# Editing a nanobody against a crAss001_48 related protein

The target is a crAss001_48 related protein from Yersiniaceae: MMEPHVKRVVCEREELAKKCDALLIFLSGDVFLSLPKEKKDLLHEQYALMRDYLNILDRRLALESRN

The starting nanobody, numbered sequentially along its chain: EVQLVESGGGVVQPGGSLRLSCAASGFTISDYVMYWYRQAAGIERELIASITKGGFIYYVKSVKGRFTISRDNSENTMYLQMNSLRAEDTGLYYCAKSGISRGARITTPSGSVDYWGQGTLVTVSS

Predicted structure:
Amino acid sequence: MMEPHVKRVVCEREELAKKCDALLIFLSGDVFLSLPKEKKDLLHEQYALMRDYLNILDRRLALESRN
Amino acid sequence: EVQLVESGGGVVQPGGSLRLSCAASGFTISDYVMYWYRQAAGIERELIASITKGGFIYYVKSVKGRFTISRDNSENTMYLQMNSLRAEDTGLYYCAKSGISRGARITTPSGSVDYWGQGTLVTVSS
């Protein structure tokens, strides 16, 4: 049986993964490519931060399965 | 017909280097988001690097500074240069093609990967 806090981390991880996919789709589109450089730079930085957070959530979940 | 063929895997000592290749056919790699994933035994595949149509590159923290993704559009080939290899880098390395192209389409239910290669094995051991 999964601990409640682990279930919350799983849910958060899944929601964040969907947001990462959606942003990556936008970063690959023509609307994004036509944006001013400053906006493009911030969106790229946002994506990298979101992916790093997702990776941390995955590492936290991996620790929970070590037993 | 879409094909992704990885090569360049092998056995290397810690601290060593390898360069992986992903030869693509049936599509133009610069039109899509391309990925490198790796899979250690008994673990799910892990995204380690990606490159977008516009050339934006992402690396997971564990490989940032050590691995370099690149592509050669004239050869329709993507590369992963892996330096300062560690034992934990051991695994099967896959290239993957997104379904994300011009117009921001997703063609798969679980996210952005459309096709996978067969993988190339990297073993880092003393």
């Amino acid at each position: 049986m999964m601990e409640p806090h682990v279930k919350r981390v799983v849910c958060e991880r899944e929601e964040l993964a969907k947001k990462c996919d959606a942003l990556l789709i936008f970063l690959s589109g023509d609307v994004f490519l036509s944006l001013p450089k400053e906006k493009k730079d911030l969106l790229h930085e946002q994506y990298a931060l979101m992916r790093d957070y997702l990776n941390i959530l995955d590492r936290r979940l991996a620790l929970e399965s070590r037993n | 017909e879409v094909q992704l063929v990885e090569s360049g895997g092998g056995v290397v000592q810690p601290g060593g280097s390898l360069r992986l290749s992903c030869a693509a056919s049936g599509f133009t790699i610069s039109d899509y988001v391309m990925y490198w994933y790796r899979q250690a035994a008994g673990i799910e595949r892990e995204l380690i690097a990606s490159i977008t149509k516009g050339g934006f590159i992402y690396y997971v923290k564990s490989v940032k500074g050590r691995f370099t993704i690149s592509r050669d559009n004239s050869e329709n080939t993507m590369y992963l240069q892996m330096n300062s290899l560690r034992a934990e880098d051991t695994g099967l390395y896959y290239c993957a093609k997104s379904g994300i192209s011009r117009g921001a389409r997703i063609t798969t239910p679980s996210g952005s990967v459309d096709y996978w290669g067969q993988g190339t094995l990297v073993t880092v051991s003393s």

Every structure and outcome here is computed, so each verdict comes from a prediction of the interface and none from a measurement.

Round 1. The first edits are K53I+A104G, and predicted affinity rises sharply. The starting nanobody has no reliable placement on the target, whereas this variant settles beside target S28. I53 in CDR2 grazes that serine, and G104 in CDR3 forms a backbone-to-backbone hydrogen bond with it. Glycine may let the loop approach more closely, though the edits arrive together and neither can take sole credit. This variant becomes the parent, the design on which further edits are made.

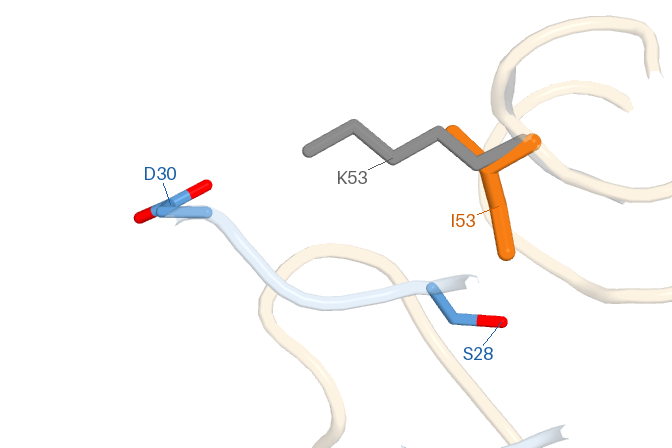
K53I beside target S28 and D30, with the old side chain in gray, the new one in orange and target residues in blue. Only one of the repeated predictions is pictured each time, with dashes for its possible hydrogen bonds; the text goes by what most predictions agree on, which may be fewer bonds.

Round 2. With G104T+I106F, the modelled interaction gets weaker. T104 rests against target I25, while F106 only brushes the I25 side chain that I106 packed against. Binder positions 103 and 104 lose their backbone hydrogen bonds with target S28. A salt bridge appears between binder R102 and target D30, but apparently does not compensate. The parent stays.

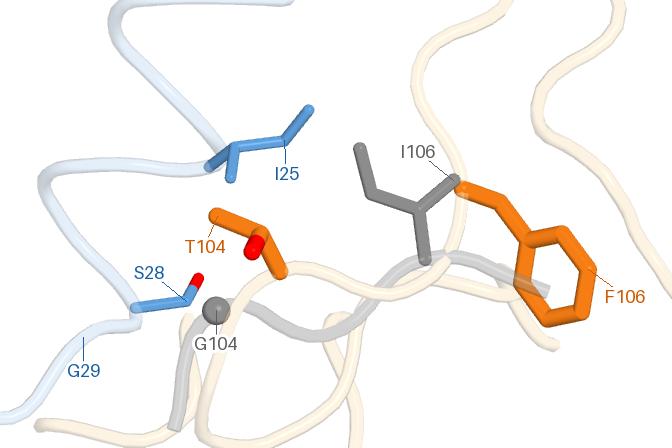
G104T+I106F with target I25, S28 and G29.

Round 3. T52L+G99S brings a large rise in predicted affinity. Where T52 hardly reached target L24, L52 nestles against L24, L27 and Y47. Binder I53 now packs against target S28, although binder Y35 loses its packing on L24. Position 99 has no lasting target contact before or after, so the likelier explanation is that leucine covers a hydrophobic patch better than small, polar threonine can. Both edits carry forward.

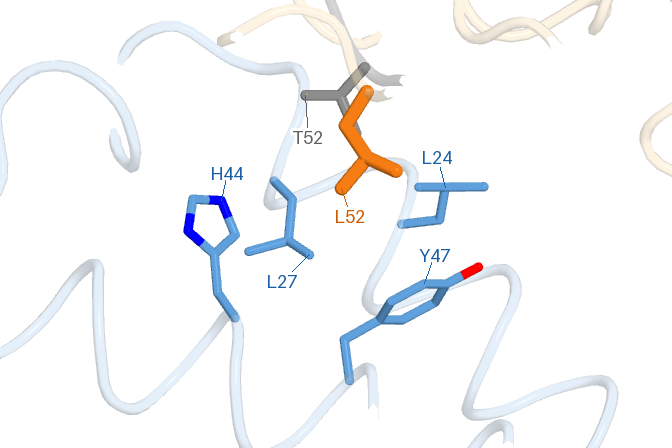
T52L among target L24, L27, H44 and Y47.

Round 4. Next comes V33W+L52V+F56M, and the modelled interaction gets much weaker. In the parent, V33 sits on target L24, L52 on L24, L27 and Y47, and F56 on H44. The variant cannot be placed with confidence, so there are no new contacts to compare. Tryptophan might crowd the patch from CDR1 while valine underfills it, but that is conjecture. The edits are dropped.

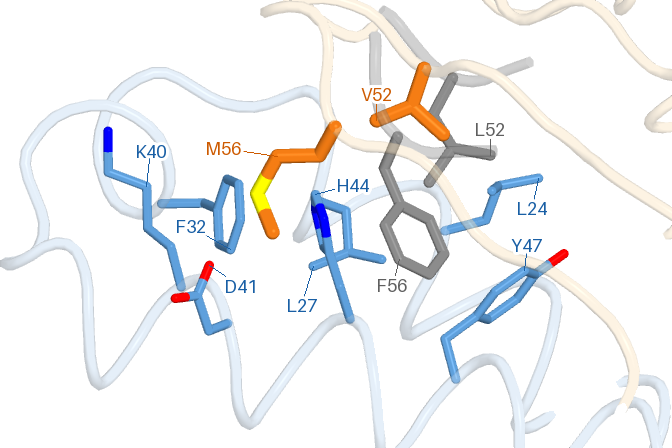
F56M+L52V with target L24, L27, F32, K40, D41, H44 and Y47.

Round 5. Under L52H+I100L+S110R, predicted affinity falls steeply. H52 keeps target Y47 but gives up L24 and L27, suggesting that a polar ring suits those leucines poorly. Binder V33 also loses its packing on target L24, as does I53 on S28. In CDR3, L100 retains target L24 and I25 and adds S28, while position 110 still only skims D21. The parent is unchanged.

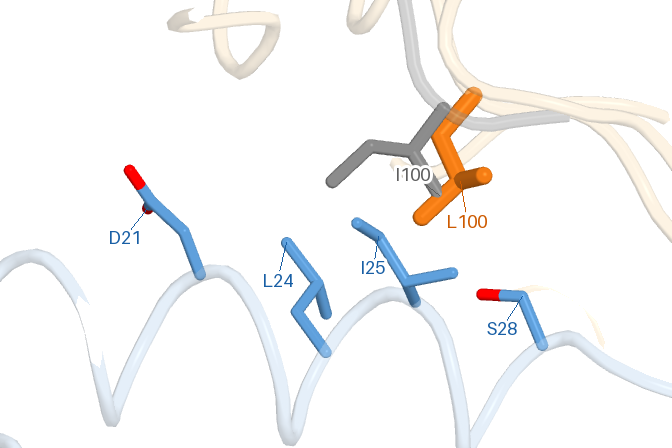
I100L near target D21, L24, I25 and S28.

Round 6. Y58E+G103S makes the modelled interaction far weaker. The parent's Y58 lies across target A48, R51 and D52 and hydrogen bonds to D52 and N55, while G103 bonds to the S28 backbone. No dependable pose emerges for the variant. Glutamate removes a broad ring and would bring negative charge near target D52, and serine may restrict the CDR3 backbone. Either could matter, and neither is kept.

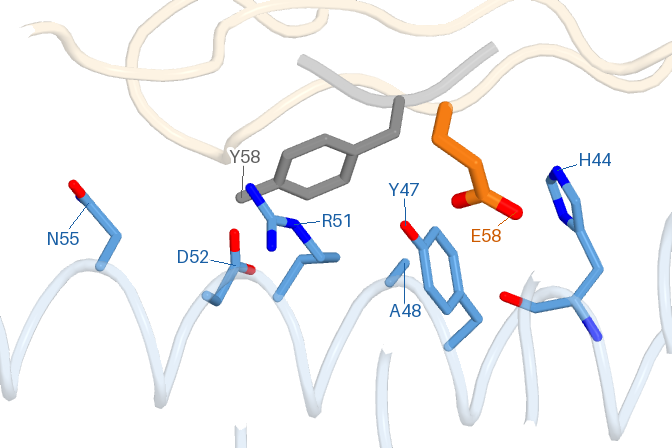
Y58E alongside target H44, Y47, A48, R51, D52 and N55.

Round 7. The edits are F56T+I100M, and predicted affinity falls a long way. F56 had packed against target H44, and I100 against L24 and I25, but the variant's position is too uncertain to assign contacts. Threonine offers much less surface than phenylalanine, and methionine is more flexible than isoleucine, so both sites could plausibly loosen. The parent remains.

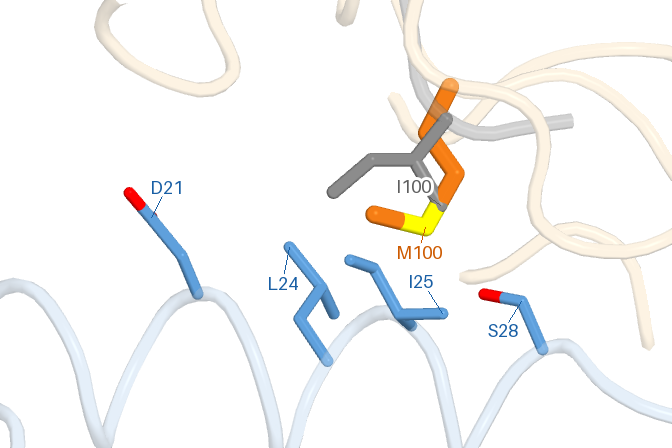
I100M with target D21, L24, I25 and S28.

Round 8. With F56H+G104L, the modelled interaction weakens greatly. H56 still packs against target H44 and even adds a hydrogen bond to it. Meanwhile, L104 leans on target I25, and the backbone bonds from binder 103 and 104 to S28 disappear. This echoes round 2 and suggests that packing on I25 is a poor trade for backbone pairing, although H56 may share the blame. Both edits are discarded.

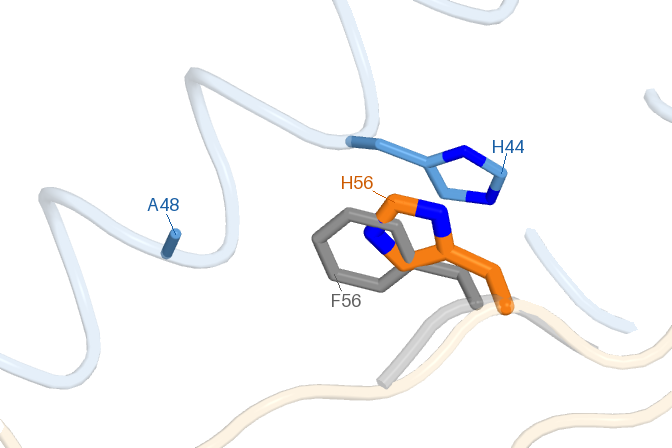
F56H next to target H44 and A48.

Round 9. V33F+I106V lowers predicted affinity by a wide margin. F33 reaches beyond target L24 to L27 and S28, and V106 stays on I25. Binder L47 gains packing on target R51, and binder S101 and G104 make new hydrogen bonds to S28. However, L52 loses target L27, and G104 loses its original backbone-to-backbone bond. The larger ring may displace better-fitting neighbours, but the contacts do not clearly explain so large a fall. The parent stands.

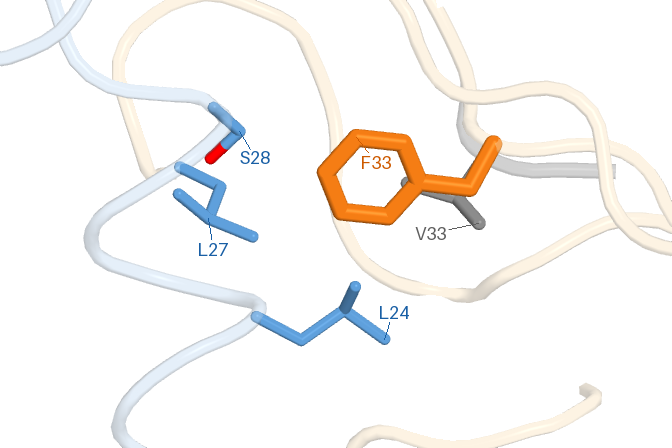
V33F beside target L24, L27 and S28.

Round 10. After L52F+I53S, the modelled interaction is weaker. F52 meets the same target residues as leucine did, L24, L27 and Y47, while S53 no longer holds any steady contact where I53 lay against S28. The cost could come from that lost packing or from a flat ring fitting the patch less well. Neither edit carries forward.

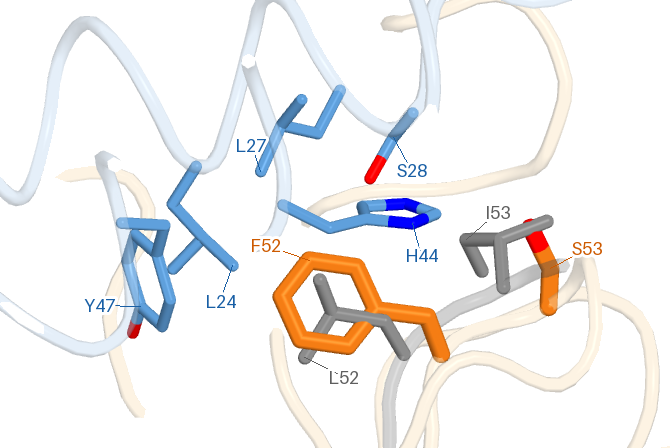
L52F+I53S with target L24, L27, S28, H44 and Y47.

Round 11. This round combines Y59H+G103H+G104F, and predicted affinity falls sharply. None of the new residues keeps a stable contact with the target. Y59 had only grazed target D52, but the glycines had bonded to the S28 backbone, which makes their replacement the likelier cause. Bulky rings may keep the loop from adopting the shape that pairing needs. The parent is retained.

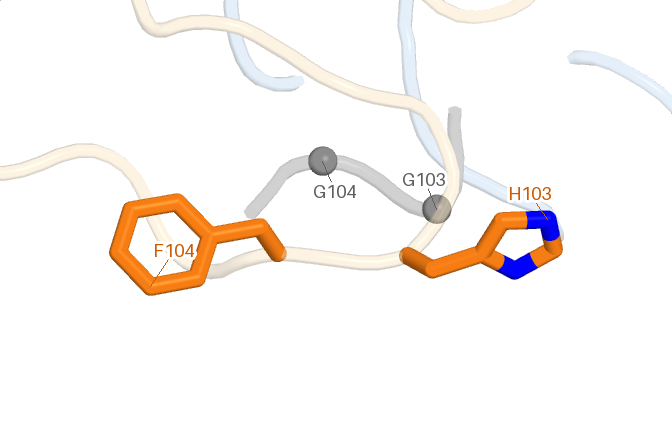
G103H+G104F, with the parent laid onto the variant's pose and no target residue near enough to draw.

Round 12. With I53T+Y58W+I100V, the modelled interaction gets stronger. W58 keeps the packing on target A48 and R51 and a hydrogen bond to D52, while giving up tyrosine's packing on D52 and its bond to N55. Nearby, binder S50 gains a hydrogen bond to target Y47, and F56 gains packing on the same residue. T53 only brushes target S28, and V100 still covers L24 and I25. CDR2 may now sit better around Y47, though no edit is tested alone. All three enter the new parent.

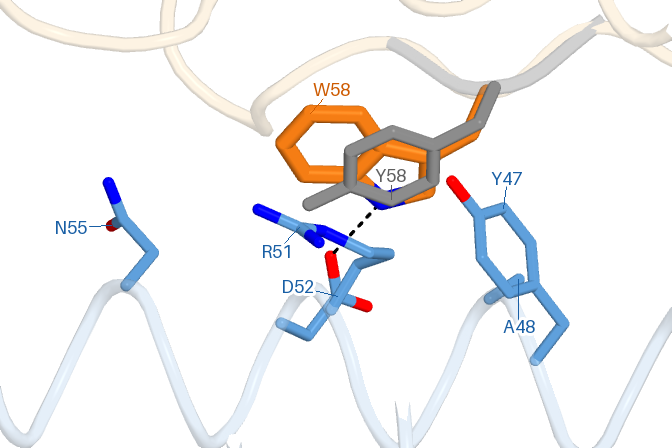
Y58W among target Y47, A48, R51, D52 and N55.

Round 13. Y59K+G104Y leads to a fall in predicted affinity. K59, like the tyrosine before it, has only a glancing contact with target D52, and no salt bridge appears despite their opposite charges. Y104 exchanges glycine's backbone bond for faint contacts with target I25, S28, G29 and D30, which probably offer less than a well-aligned hydrogen bond. The round 12 parent stays.

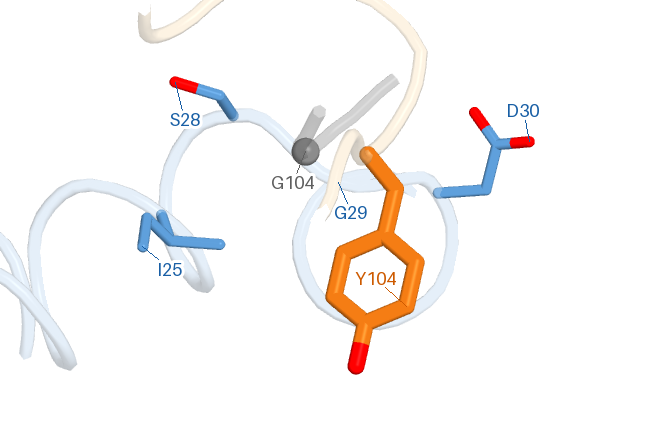
G104Y near target I25, S28, G29 and D30.

Round 14. The edits Y35D+S98N+G103K weaken the modelled interaction. D35 loses a light touch on target L24, N98 keeps one, and K103 finds no steady partner. The backbone bonds to target S28 vanish at position 103 and at the unedited G104, hinting that the glycines work as a unit. Binder S50 and F56 also lose their hold on target Y47. These edits are set aside.

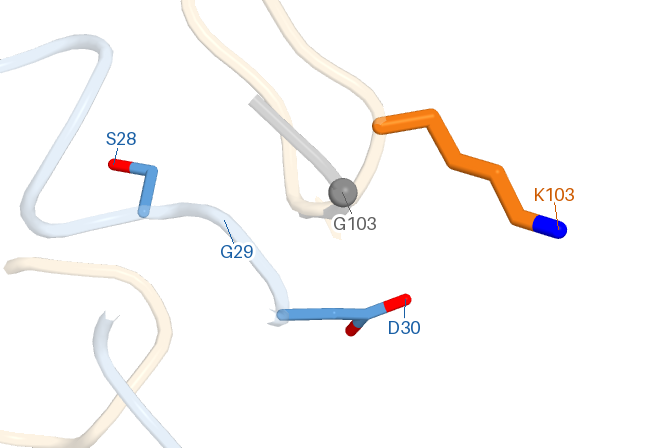
G103K with target S28, G29 and D30.

Round 15. For L52W+F56L+G111F, predicted affinity drops heavily. The parent's L52 fits against target L24, L27 and Y47, F56 spans H44, Y47 and A48, and G111 lies just within reach of D21 and L24. The variant has no trustworthy pose. Large rings at 52 and 111 may lack room, and leucine may cover less than F56 does. The parent is kept.

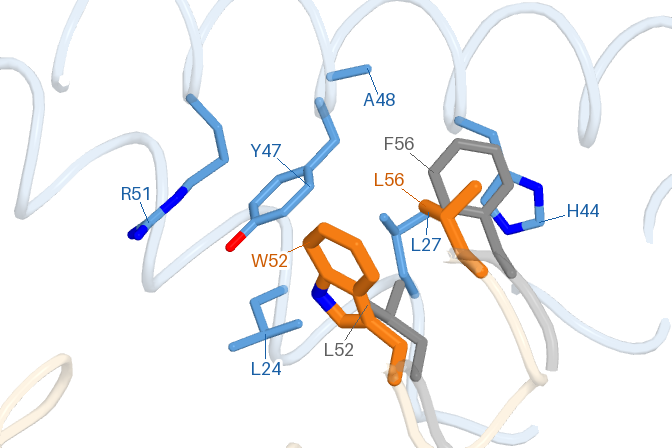
L52W+F56L among target L24, L27, H44, Y47, A48 and R51.

Round 16. W58K+I106M leaves the modelled interaction much weaker. W58 had packed on target A48 and R51 and bonded to D52, and I106 had rested on I25, but the new contacts cannot be read because the placement is unreliable. Lysine could in principle pair with D52, yet it lacks a flat ring and would sit near positively charged R51. Methionine's share is unknown, and the parent stays.

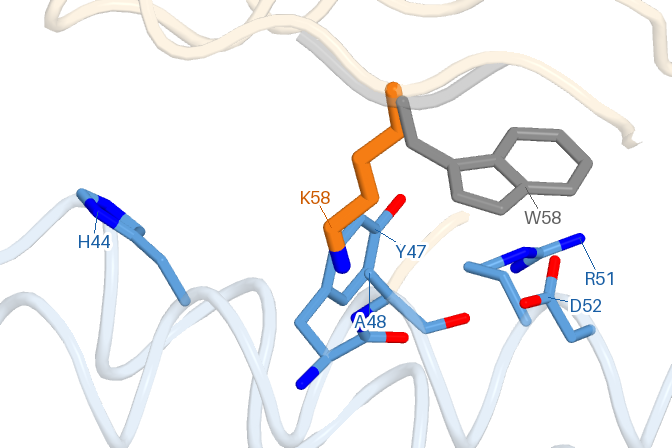
W58K, with the variant laid onto the parent's pose beside target H44, Y47, A48, R51 and D52.

Round 17. With F56I+Y59F+G104A, predicted affinity falls substantially. I56 holds target H44 but no longer packs on Y47 or A48, and F59 grazes D52 much as tyrosine did. A104, a return to the starting residue, rests on target I25 and loses the backbone bond to S28. Even a methyl group may be too much here, though the reduced reach at 56 could also contribute. Nothing carries forward.

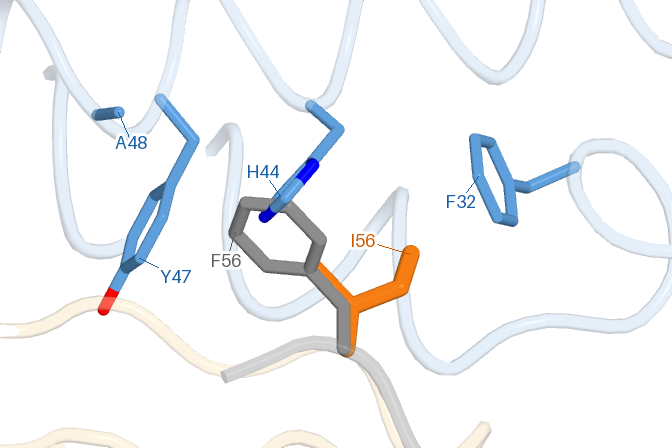
F56I beside target F32, H44, Y47 and A48.

Round 18. The combination T53L+W58R+G104S makes the modelled interaction far weaker. In the parent, T53 skims target S28, W58 engages A48, R51 and D52, and G104 pairs with the S28 backbone. The variant yields no convincing pose. Arginine might be repelled by target R51, and serine may hinder the loop as other replacements for G104 appear to. The parent remains.

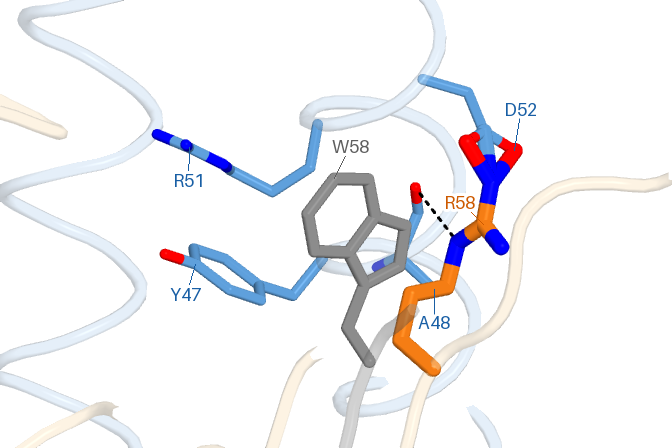
W58R with target Y47, A48, R51 and D52.

The best design overall is the round 12 variant, which differs from the start by T52L+K53T+Y58W+G99S+I100V+A104G. Its predicted affinity is far higher, and its interface is modelled with confidence.

Its sequence is: EVQLVESGGGVVQPGGSLRLSCAASGFTISDYVMYWYRQAAGIERELIASILTGGFIWYVKSVKGRFTISRDNSENTMYLQMNSLRAEDTGLYYCAKSSVSRGGRITTPSGSVDYWGQGTLVTVSS

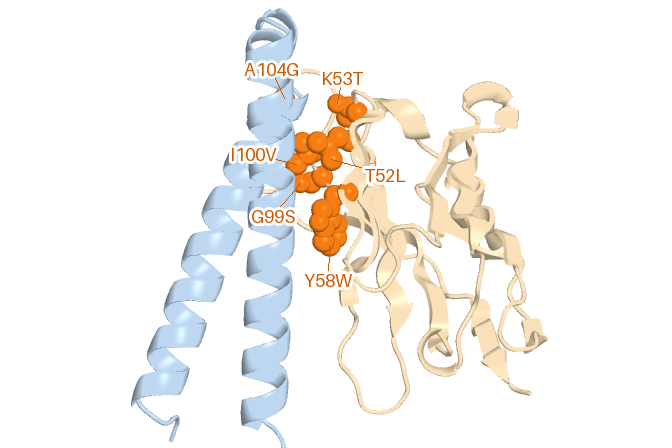
The whole final complex, with the target in pale blue, the binder in pale orange and side chains that differ from the start as orange spheres.

On this largely helical site, the predictions favor hydrophobic side chains of moderate size over target L24, I25 and L27. Binder L52 bridges L24, L27 and Y47, with V33 on L24, V100 on L24 and I25, and I106 on I25. Variants with aromatic rings at 33, 52 or 106 all fare worse, even when they add contacts.

Along the target stretch from H44 to N55, the predictions favor large aromatic residues. Binder F56 covers H44, Y47 and A48, while position 58 suits a ring that can lie on A48 and R51 and hydrogen bond to D52, as tryptophan and tyrosine do. Binder S50 adds a hydrogen bond to target Y47, and framework V60 packs against N55. At target S28, the preference is for no side chain at all, with binder G103 and G104 bonding backbone to backbone.

Because every round changes several residues, these preferences are inferred from recurring patterns. Taken together, the predictions favor avoiding charge at binder position 58, smaller or more polar residues at 56, polar or oversized ones at 52, and anything but glycine at 103 and 104.